# Mutating a minibinder against a DUF3791 domain-containing protein

The target was a DUF3791 domain-containing protein from Eubacteriales.

Target sequence: MINEIIFMEIRLLGEFCQKYRMSRAAANDLFSKHKIWQYIESCYDTFHINGDEHNLEDISNVLKTKGAI

Starting binder sequence: GKVLEAPVNYPVTSKKGIPFELVSIKLADSSDPNKIKLIFVFKTKNGKIIEPPEIAPKSNKEKIRAMVANPPDSVIDAVEAAQ

Modelled complex:
Amino acid sequence: MINEIIFMEIRLLGEFCQKYRMSRAAANDLFSKHKIWQYIESCYDTFHINGDEHNLEDISNVLKTKGAI
Amino acid sequence: GKVLEAPVNYPVTSKKGIPFELVSIKLADSSDPNKIKLIFVFKTKNGKIIEPPEIAPKSNKEKIRAMVANPPDSVIDAVEAAQ
């Protein structure tokens, strides 16, 4: 279970970086600052069923609501 | 155990300025239940695939995410040595 959560998080971070042309260090700091890691983990049952595109859009919307992107 | 491989395809530059591509990260179970194995898969500009020795950090999500975001110097140094 923990390995699968970390695996999904790594995959989503990489895709986020490609979408927003952001370094991995900067994206990790952004997700940490705005509690995105905690958000993903709390929604894991839904996120691991959904496609990556939907999950990224969801994360993006949360960040936009916070004014972070 | 199972090995999970996440493609990342991210440029990494060593301290000596040598460019590599971090192609993927492999996650595997450790014999220590409090640890996780990380294997970084690199590609040189000549196309050579290099897997430096695995590391086994504590199974702490924050620490693992940080290591993936910025691979430890020891991992990068091993890649340079194997180049």
């Amino acid at each position: 279970m923990i390995n699968e959560i970390i695996f999904m998080e790594i995959r989503l971070l990489g895709e986020f970086c490609q979408k927003y042309r952001m370094s991995r260090a900067a994206a990790n700091d952004l997700f940490s600052k705005h509690k995105i890691w905690q958000y993903i983990e709390s929604c894991y049952d839904t996120f691991h069923i959904n496609g990556d595109e939907h999950n990224l859009e969801d994360i993006s919307n949360v960040l936009k609501t916070k004014g972070a992107i | 155990g199972k090995v999970l491989e996440a493609p990342v395809n991210y440029p990494v530059t060593s301290k000596k300025g040598i460019p590599f591509e971090l192609v993927s990260i492999k996650l595997a179970d450790s014999s220590d239940p409090n640890k996780i194995k990380l294997i970084f898969v690199f590609k040189t500009k000549n196309g050579k695939i290099i897997e430096p020795p695995e590391i086994a950090p504590k199974s702490n999500k924050e620490k693992i995410r940080a290591m993936v975001a910025n691979p430890p110097d020891s991992v990068i140094d091993a890649v340079e040595a194997a180049q």

All structures and binding effects here were predicted by evaluating computer-generated models of the interface, and none was measured.

1. Ile64Pro was predicted to bind much more weakly than the starting sequence, which served as the first parent. Ile64, in the binder's helix, had rested against target Ile6, and the mutant could not be placed reliably on the target. Proline lacks a backbone NH, so it probably disturbed the helix as well as this hydrophobic contact.

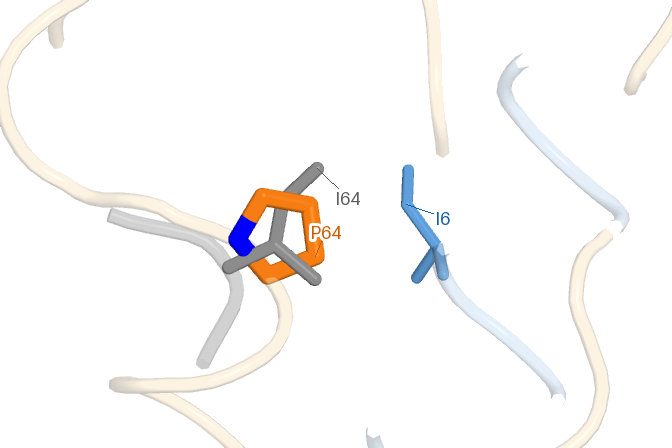
Ile64Pro beside target Ile6, with the old side chain gray, the new one orange and target residues blue. In every panel, a dashed line is a polar contact in that particular model; a bond that most other predictions lack is treated as absent in the text.

2. Glu5Tyr also came out far weaker in predicted binding, with no dependable model of the complex. Glu5, on the binder's first strand, had only grazed target Phe7, so its contacts did not explain the drop.

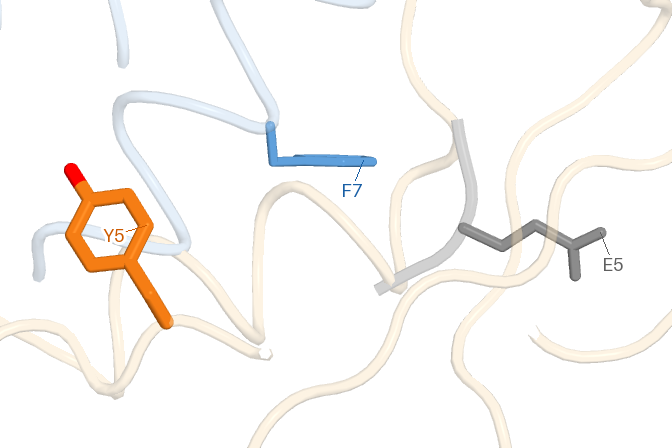
Glu5Tyr overlaid on the parent's pose, near target Phe7.

3. With Ile64Leu, the binder was predicted to bind more weakly, and its position became uncertain. Leucine is as hydrophobic as isoleucine but branches farther from the backbone, which suggested that the fit against target Ile6 depended on shape.

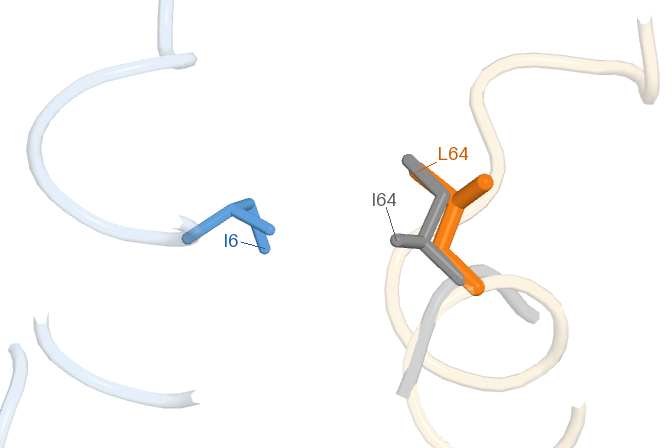
Ile64Leu next to target Ile6.

4. Arg65Lys weakened predicted binding. From the binder's helix, Arg65 had formed salt bridges with target Glu9 and Glu41 and leaned on target Trp37. Lysine kept the charge, yet gave no trustworthy pose. A flat, nitrogen-bearing group may suit this spot better than a small amine on a flexible chain.

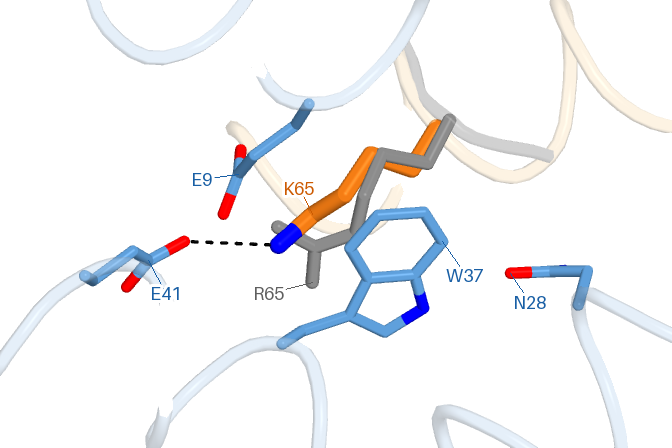
Arg65Lys with target Glu9, Asn28, Trp37 and Glu41.

5. The Asp29Leu mutant was predicted to bind far more weakly. Asp29, in a binder loop, had hydrogen-bonded to target Asn3. Leucine's side chain cannot do that, and the model found no convincing placement, perhaps because this spot called for a polar group.

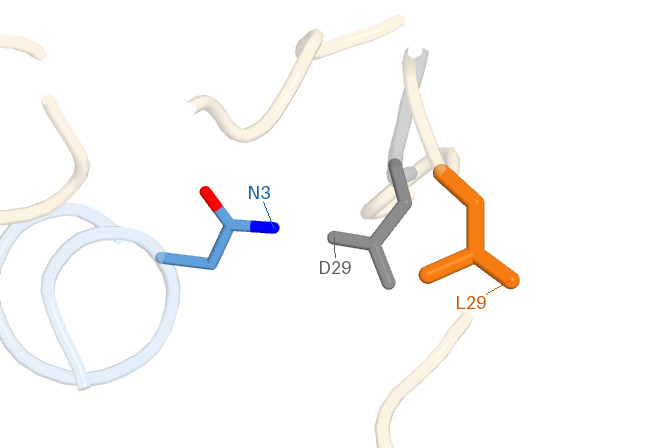
Asp29Leu overlaid on the parent's pose, near target Asn3.

6. Predicted binding fell sharply with Leu4Arg. Leu4, on the binder's first strand, had nestled against target Asn3, Glu4 and Phe7. Arginine might have paired with that glutamate, but no reliable complex emerged. Its broad guanidinium group may have been hard to accommodate.

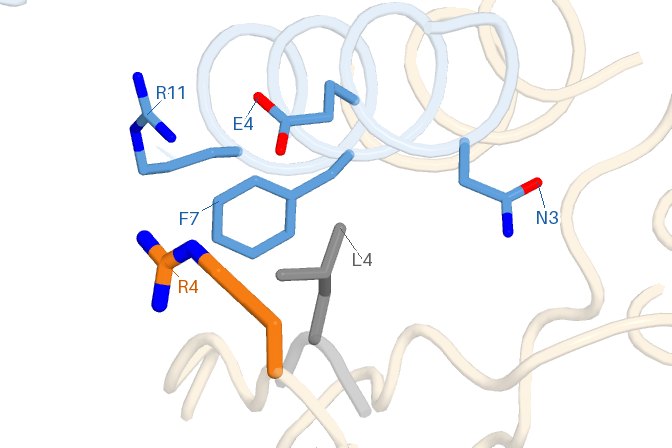
Leu4Arg overlaid on the parent's pose, with target Asn3, Glu4, Phe7 and Arg11.

7. Ala66Arg was predicted to bind about as tightly as the parent sequence, and was not kept. Both residues at this helix position merely brushed target Asn28, so the longer side chain apparently found little to do. Nearby, the backbone of binder Val68 gained a hydrogen bond to target Arg24.

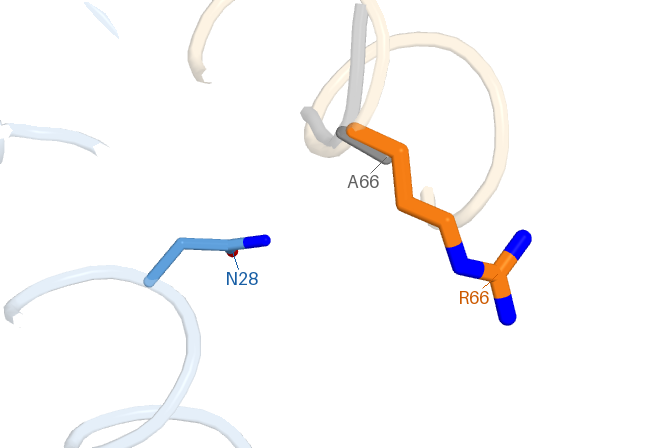
Ala66Arg near target Asn28.

8. Val68Phe left predicted binding essentially unchanged, so valine stayed. On the binder's helix, valine had touched target Ile10, while the ring also reached Leu13, Gly14 and Arg24. The backbone at binder positions 68 and 69 now hydrogen-bonded to Arg24, binder Tyr10 met target Cys17, and binder Lys61 formed a salt bridge with target Glu41. Binder Val8, however, lost touch with Arg24. There was evidently room for a larger hydrophobic group, but no net benefit.

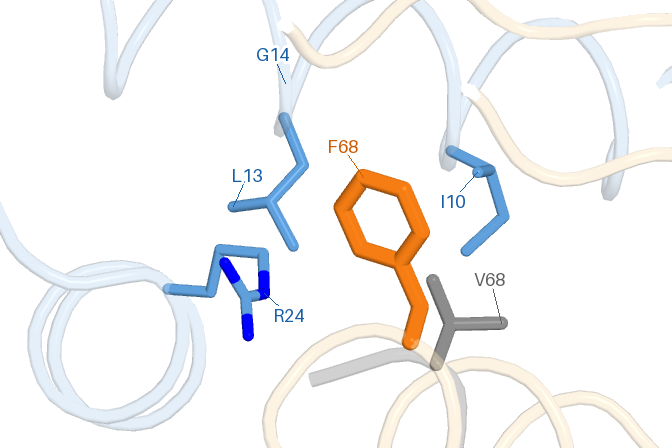
Val68Phe with target Ile10, Leu13, Gly14 and Arg24.

9. Asp29Glu made no real difference to predicted binding and was set aside. The longer side chain gave up the hydrogen bond to target Asn3 and only skimmed it. Taken with Asp29Leu, this suggested that an acidic or polar loop residue mattered more than that particular bond.

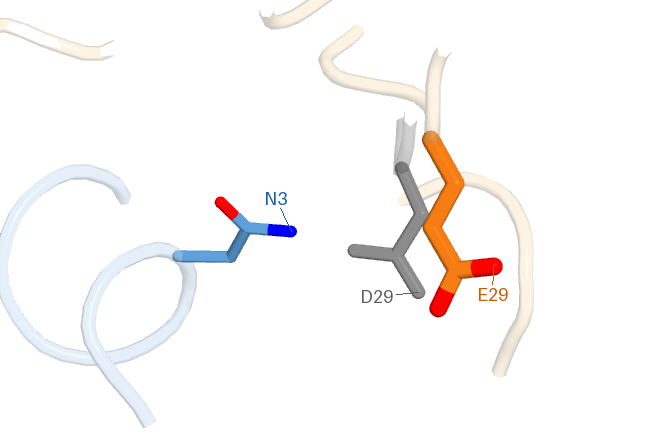
Asp29Glu beside target Asn3.

10. For Arg65Glu, the prediction was much weaker binding, without a credible pose. The mutation put a negative charge where arginine had paired with target Glu9 and Glu41. Repulsion would explain why it fared worse than lysine.

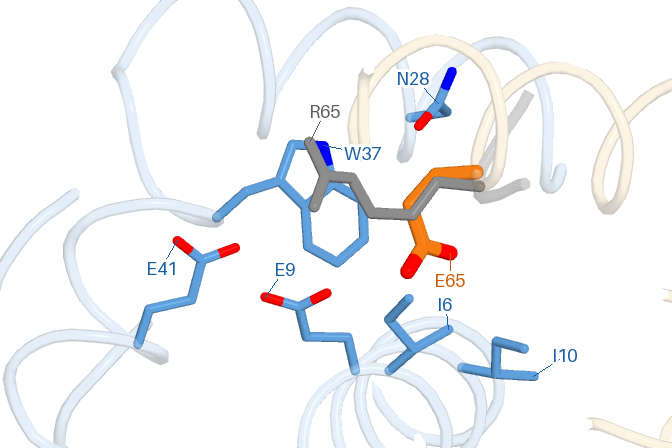
Arg65Glu with target residues including Glu9, Trp37 and Glu41.

11. Ala28Met was predicted to bind much like the parent sequence and was not carried forward. On the binder's third strand, methionine made no more than the glancing contact with target Asn3 that alanine had. Binder Tyr10 picked up target Cys17, to no evident advantage.

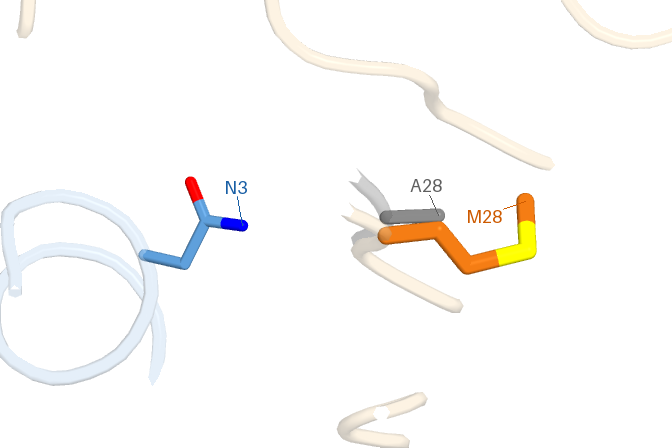
Ala28Met near target Asn3.

12. Val68Glu was predicted to bind more weakly, and its docking was uncertain. It brought a carboxylate to the spot where valine had met target Ile10. Since phenylalanine had been tolerated, charge against a hydrophobic patch was a likelier problem than size.

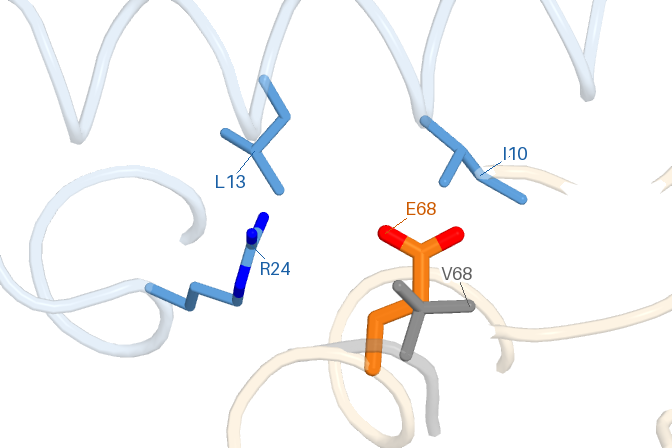
Val68Glu with target Ile10, Leu13 and Arg24.

13. Predicted binding held steady with Leu4Lys, and the parent sequence was retained. Lysine still lay against target Phe7, and traded leucine's packing with target Asn3 and Glu4 for a salt bridge to Glu4. Positive charge alone therefore seemed not to explain the arginine result; lysine's slimmer tip may have fitted more easily.

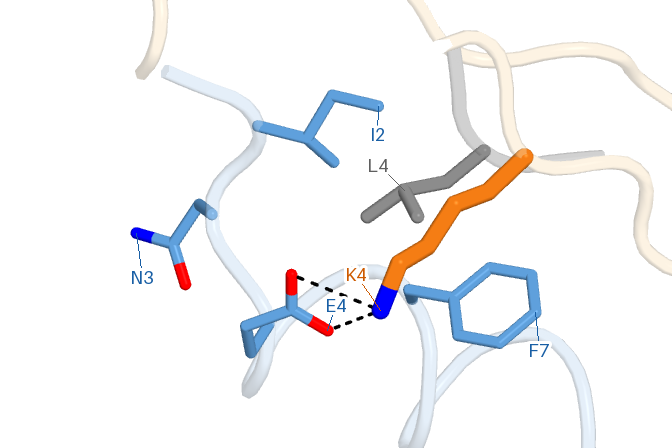
Leu4Lys with target Ile2, Asn3, Glu4 and Phe7.

14. Glu5Phe was predicted to bind about equally well and was not adopted. The binder shifted, leaving the ring in faint contact with target Ile10, whereas glutamate had grazed Phe7. Binder Val68 gained a backbone hydrogen bond to target Arg24 as binder Val8 lost contact with it. The contacts did not show why tyrosine, just a hydroxyl larger, had fared so differently.

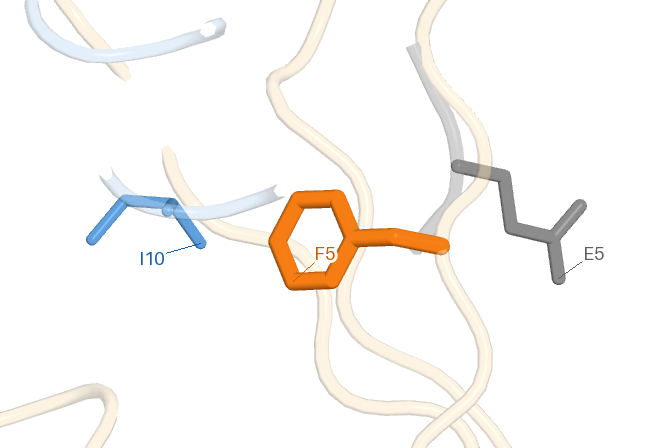
Glu5Phe near target Ile10, with the old binder overlaid on the new pose.

15. The Arg65His mutant was predicted to bind much more tightly, and became the parent sequence. Arginine's salt bridges to target Glu9 and Glu41 gave way to a hydrogen bond and packing with Glu9, while contact with target Trp37 remained. Elsewhere, binder Lys2 formed a salt bridge with target Glu4, binder Ile25 met target Ile10, and binder Leu27 reached target Asn3. The flat, compact ring may have let the binder settle better while still offering a hydrogen bond donor.

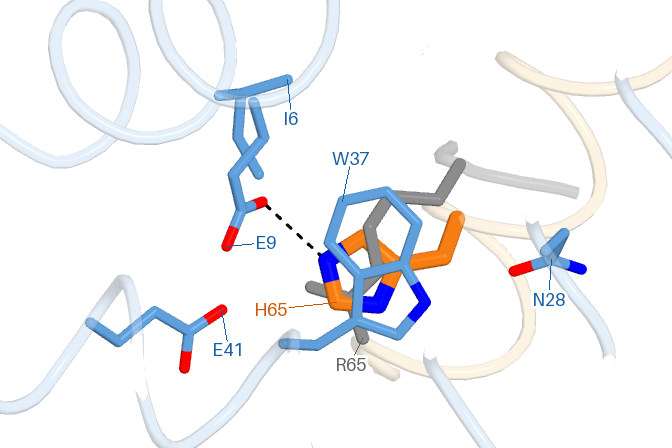
Arg65His with target Ile6, Glu9, Asn28, Trp37 and Glu41.

16. Ile25Pro was predicted to bind far more weakly than this new parent sequence, and could not be positioned with any certainty. Ile25, on the binder's third strand, had sat against target Ile10. Proline probably both spoiled that contact and interrupted the strand's backbone hydrogen bonding.

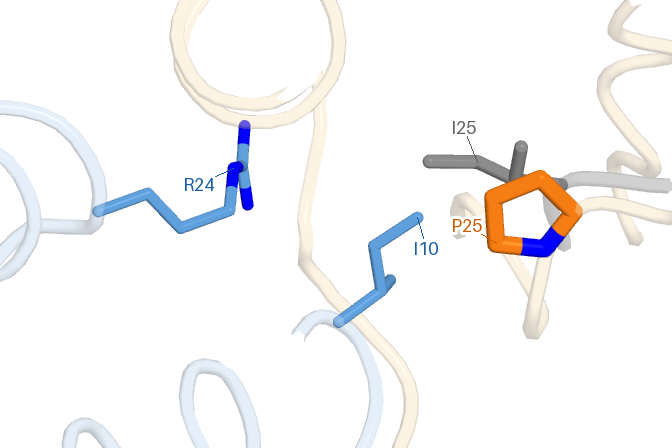
Ile25Pro with target Ile10 and Arg24.

17. Ala69Ser lowered the predicted affinity. Serine stayed against target Arg24 and Asn28 but lost the backbone hydrogen bond that alanine had made to Arg24, and binder Leu27 slipped away from target Asn3. Serine favors helices less than alanine does, so it may have unsettled this part of the binder's helix.

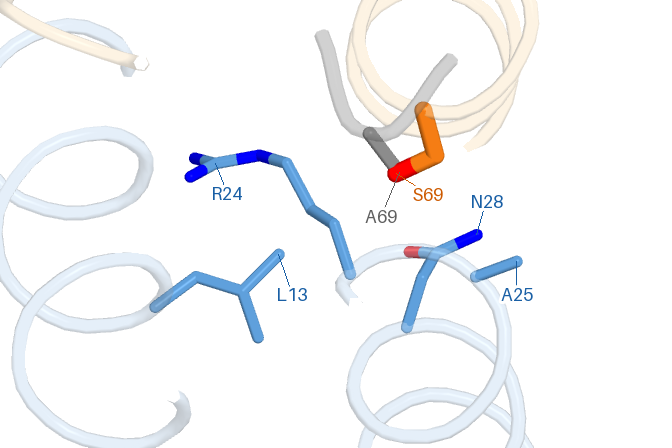
Ala69Ser with target Leu13, Arg24, Ala25 and Asn28.

18. With Pro52Ala, the binder was predicted to bind much more tightly, and this mutant became the parent sequence. Neither residue at this position on the fifth strand made lasting contact with the target. Yet binder Ile36 gained contact with target Ile6, and binder Lys58 with target Ile2. Binder His65 stopped packing against target Glu9 but added a hydrogen bond to target Glu41. The effect was presumably indirect, perhaps because a freer backbone let the binder adjust.

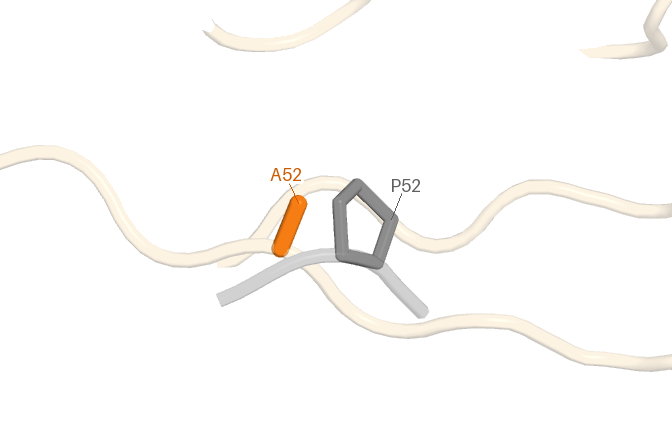
Pro52Ala, with no target residue near enough to be drawn.

19. Leu27Lys was predicted to bind much more weakly, so leucine stayed. From the binder's third strand, it had covered target Asn3, Ile6 and Phe7, and lysine lost the Ile6 contact. Binder Leu4 also parted from target Glu4, and binder Ile36 from target Ile2. A charged side chain was probably a poor match for this largely hydrophobic surface.

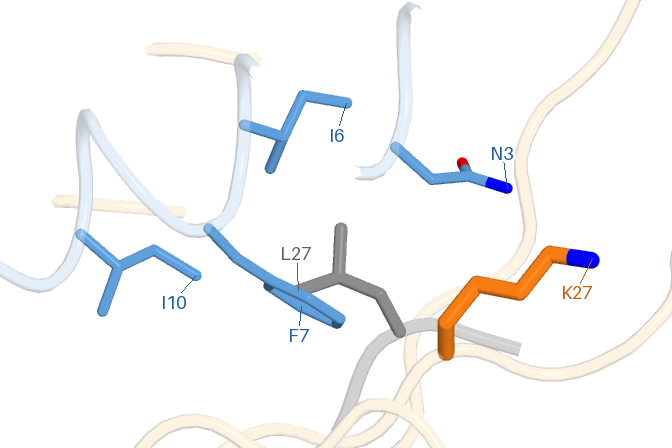
Leu27Lys with target Asn3, Ile6, Phe7 and Ile10.

The best design was mutant 18, which carried Arg65His and Pro52Ala. It had a confidently modelled interface and was predicted to bind much more tightly than the starting binder.

Final binder sequence: GKVLEAPVNYPVTSKKGIPFELVSIKLADSSDPNKIKLIFVFKTKNGKIIEAPEIAPKSNKEKIHAMVANPPDSVIDAVEAAQ

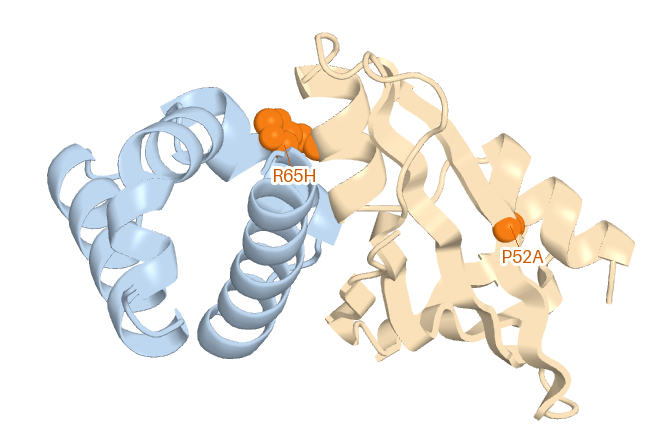
The final complex, with the target pale blue, the binder pale orange and the side chains that differ from the start as orange spheres.

The predictions favored hydrophobic cover for the target's helical Ile2, Ile6, Phe7 and Ile10. Binder Leu4, Ala6, Ile25, Leu27, Ile36, Ile64 and Val68 supplied it, with Lys58 also resting on target Ile2. Binder position 64 preferred isoleucine even to leucine, whereas position 68 tolerated phenylalanine and position 4 tolerated lysine.

Around that patch, the models favored histidine at binder position 65, hydrogen-bonded to target Glu9 and Glu41 and lying against Trp37, with binder Lys61 also pairing with Glu41. Target Arg24 was held by binder Tyr10 and the backbone of Val68 and Ala69. Alanine was preferred to serine at binder position 69 and, away from the interface, to proline at 52, while an acidic residue suited position 29.

The predictions argued against proline at binder positions 25 and 64, lysine at 27, glutamate at 68, lysine or glutamate at 65, leucine at 29, arginine at 4 and tyrosine at 5. Larger side chains at the peripheral positions 28 and 66 brought no predicted gain.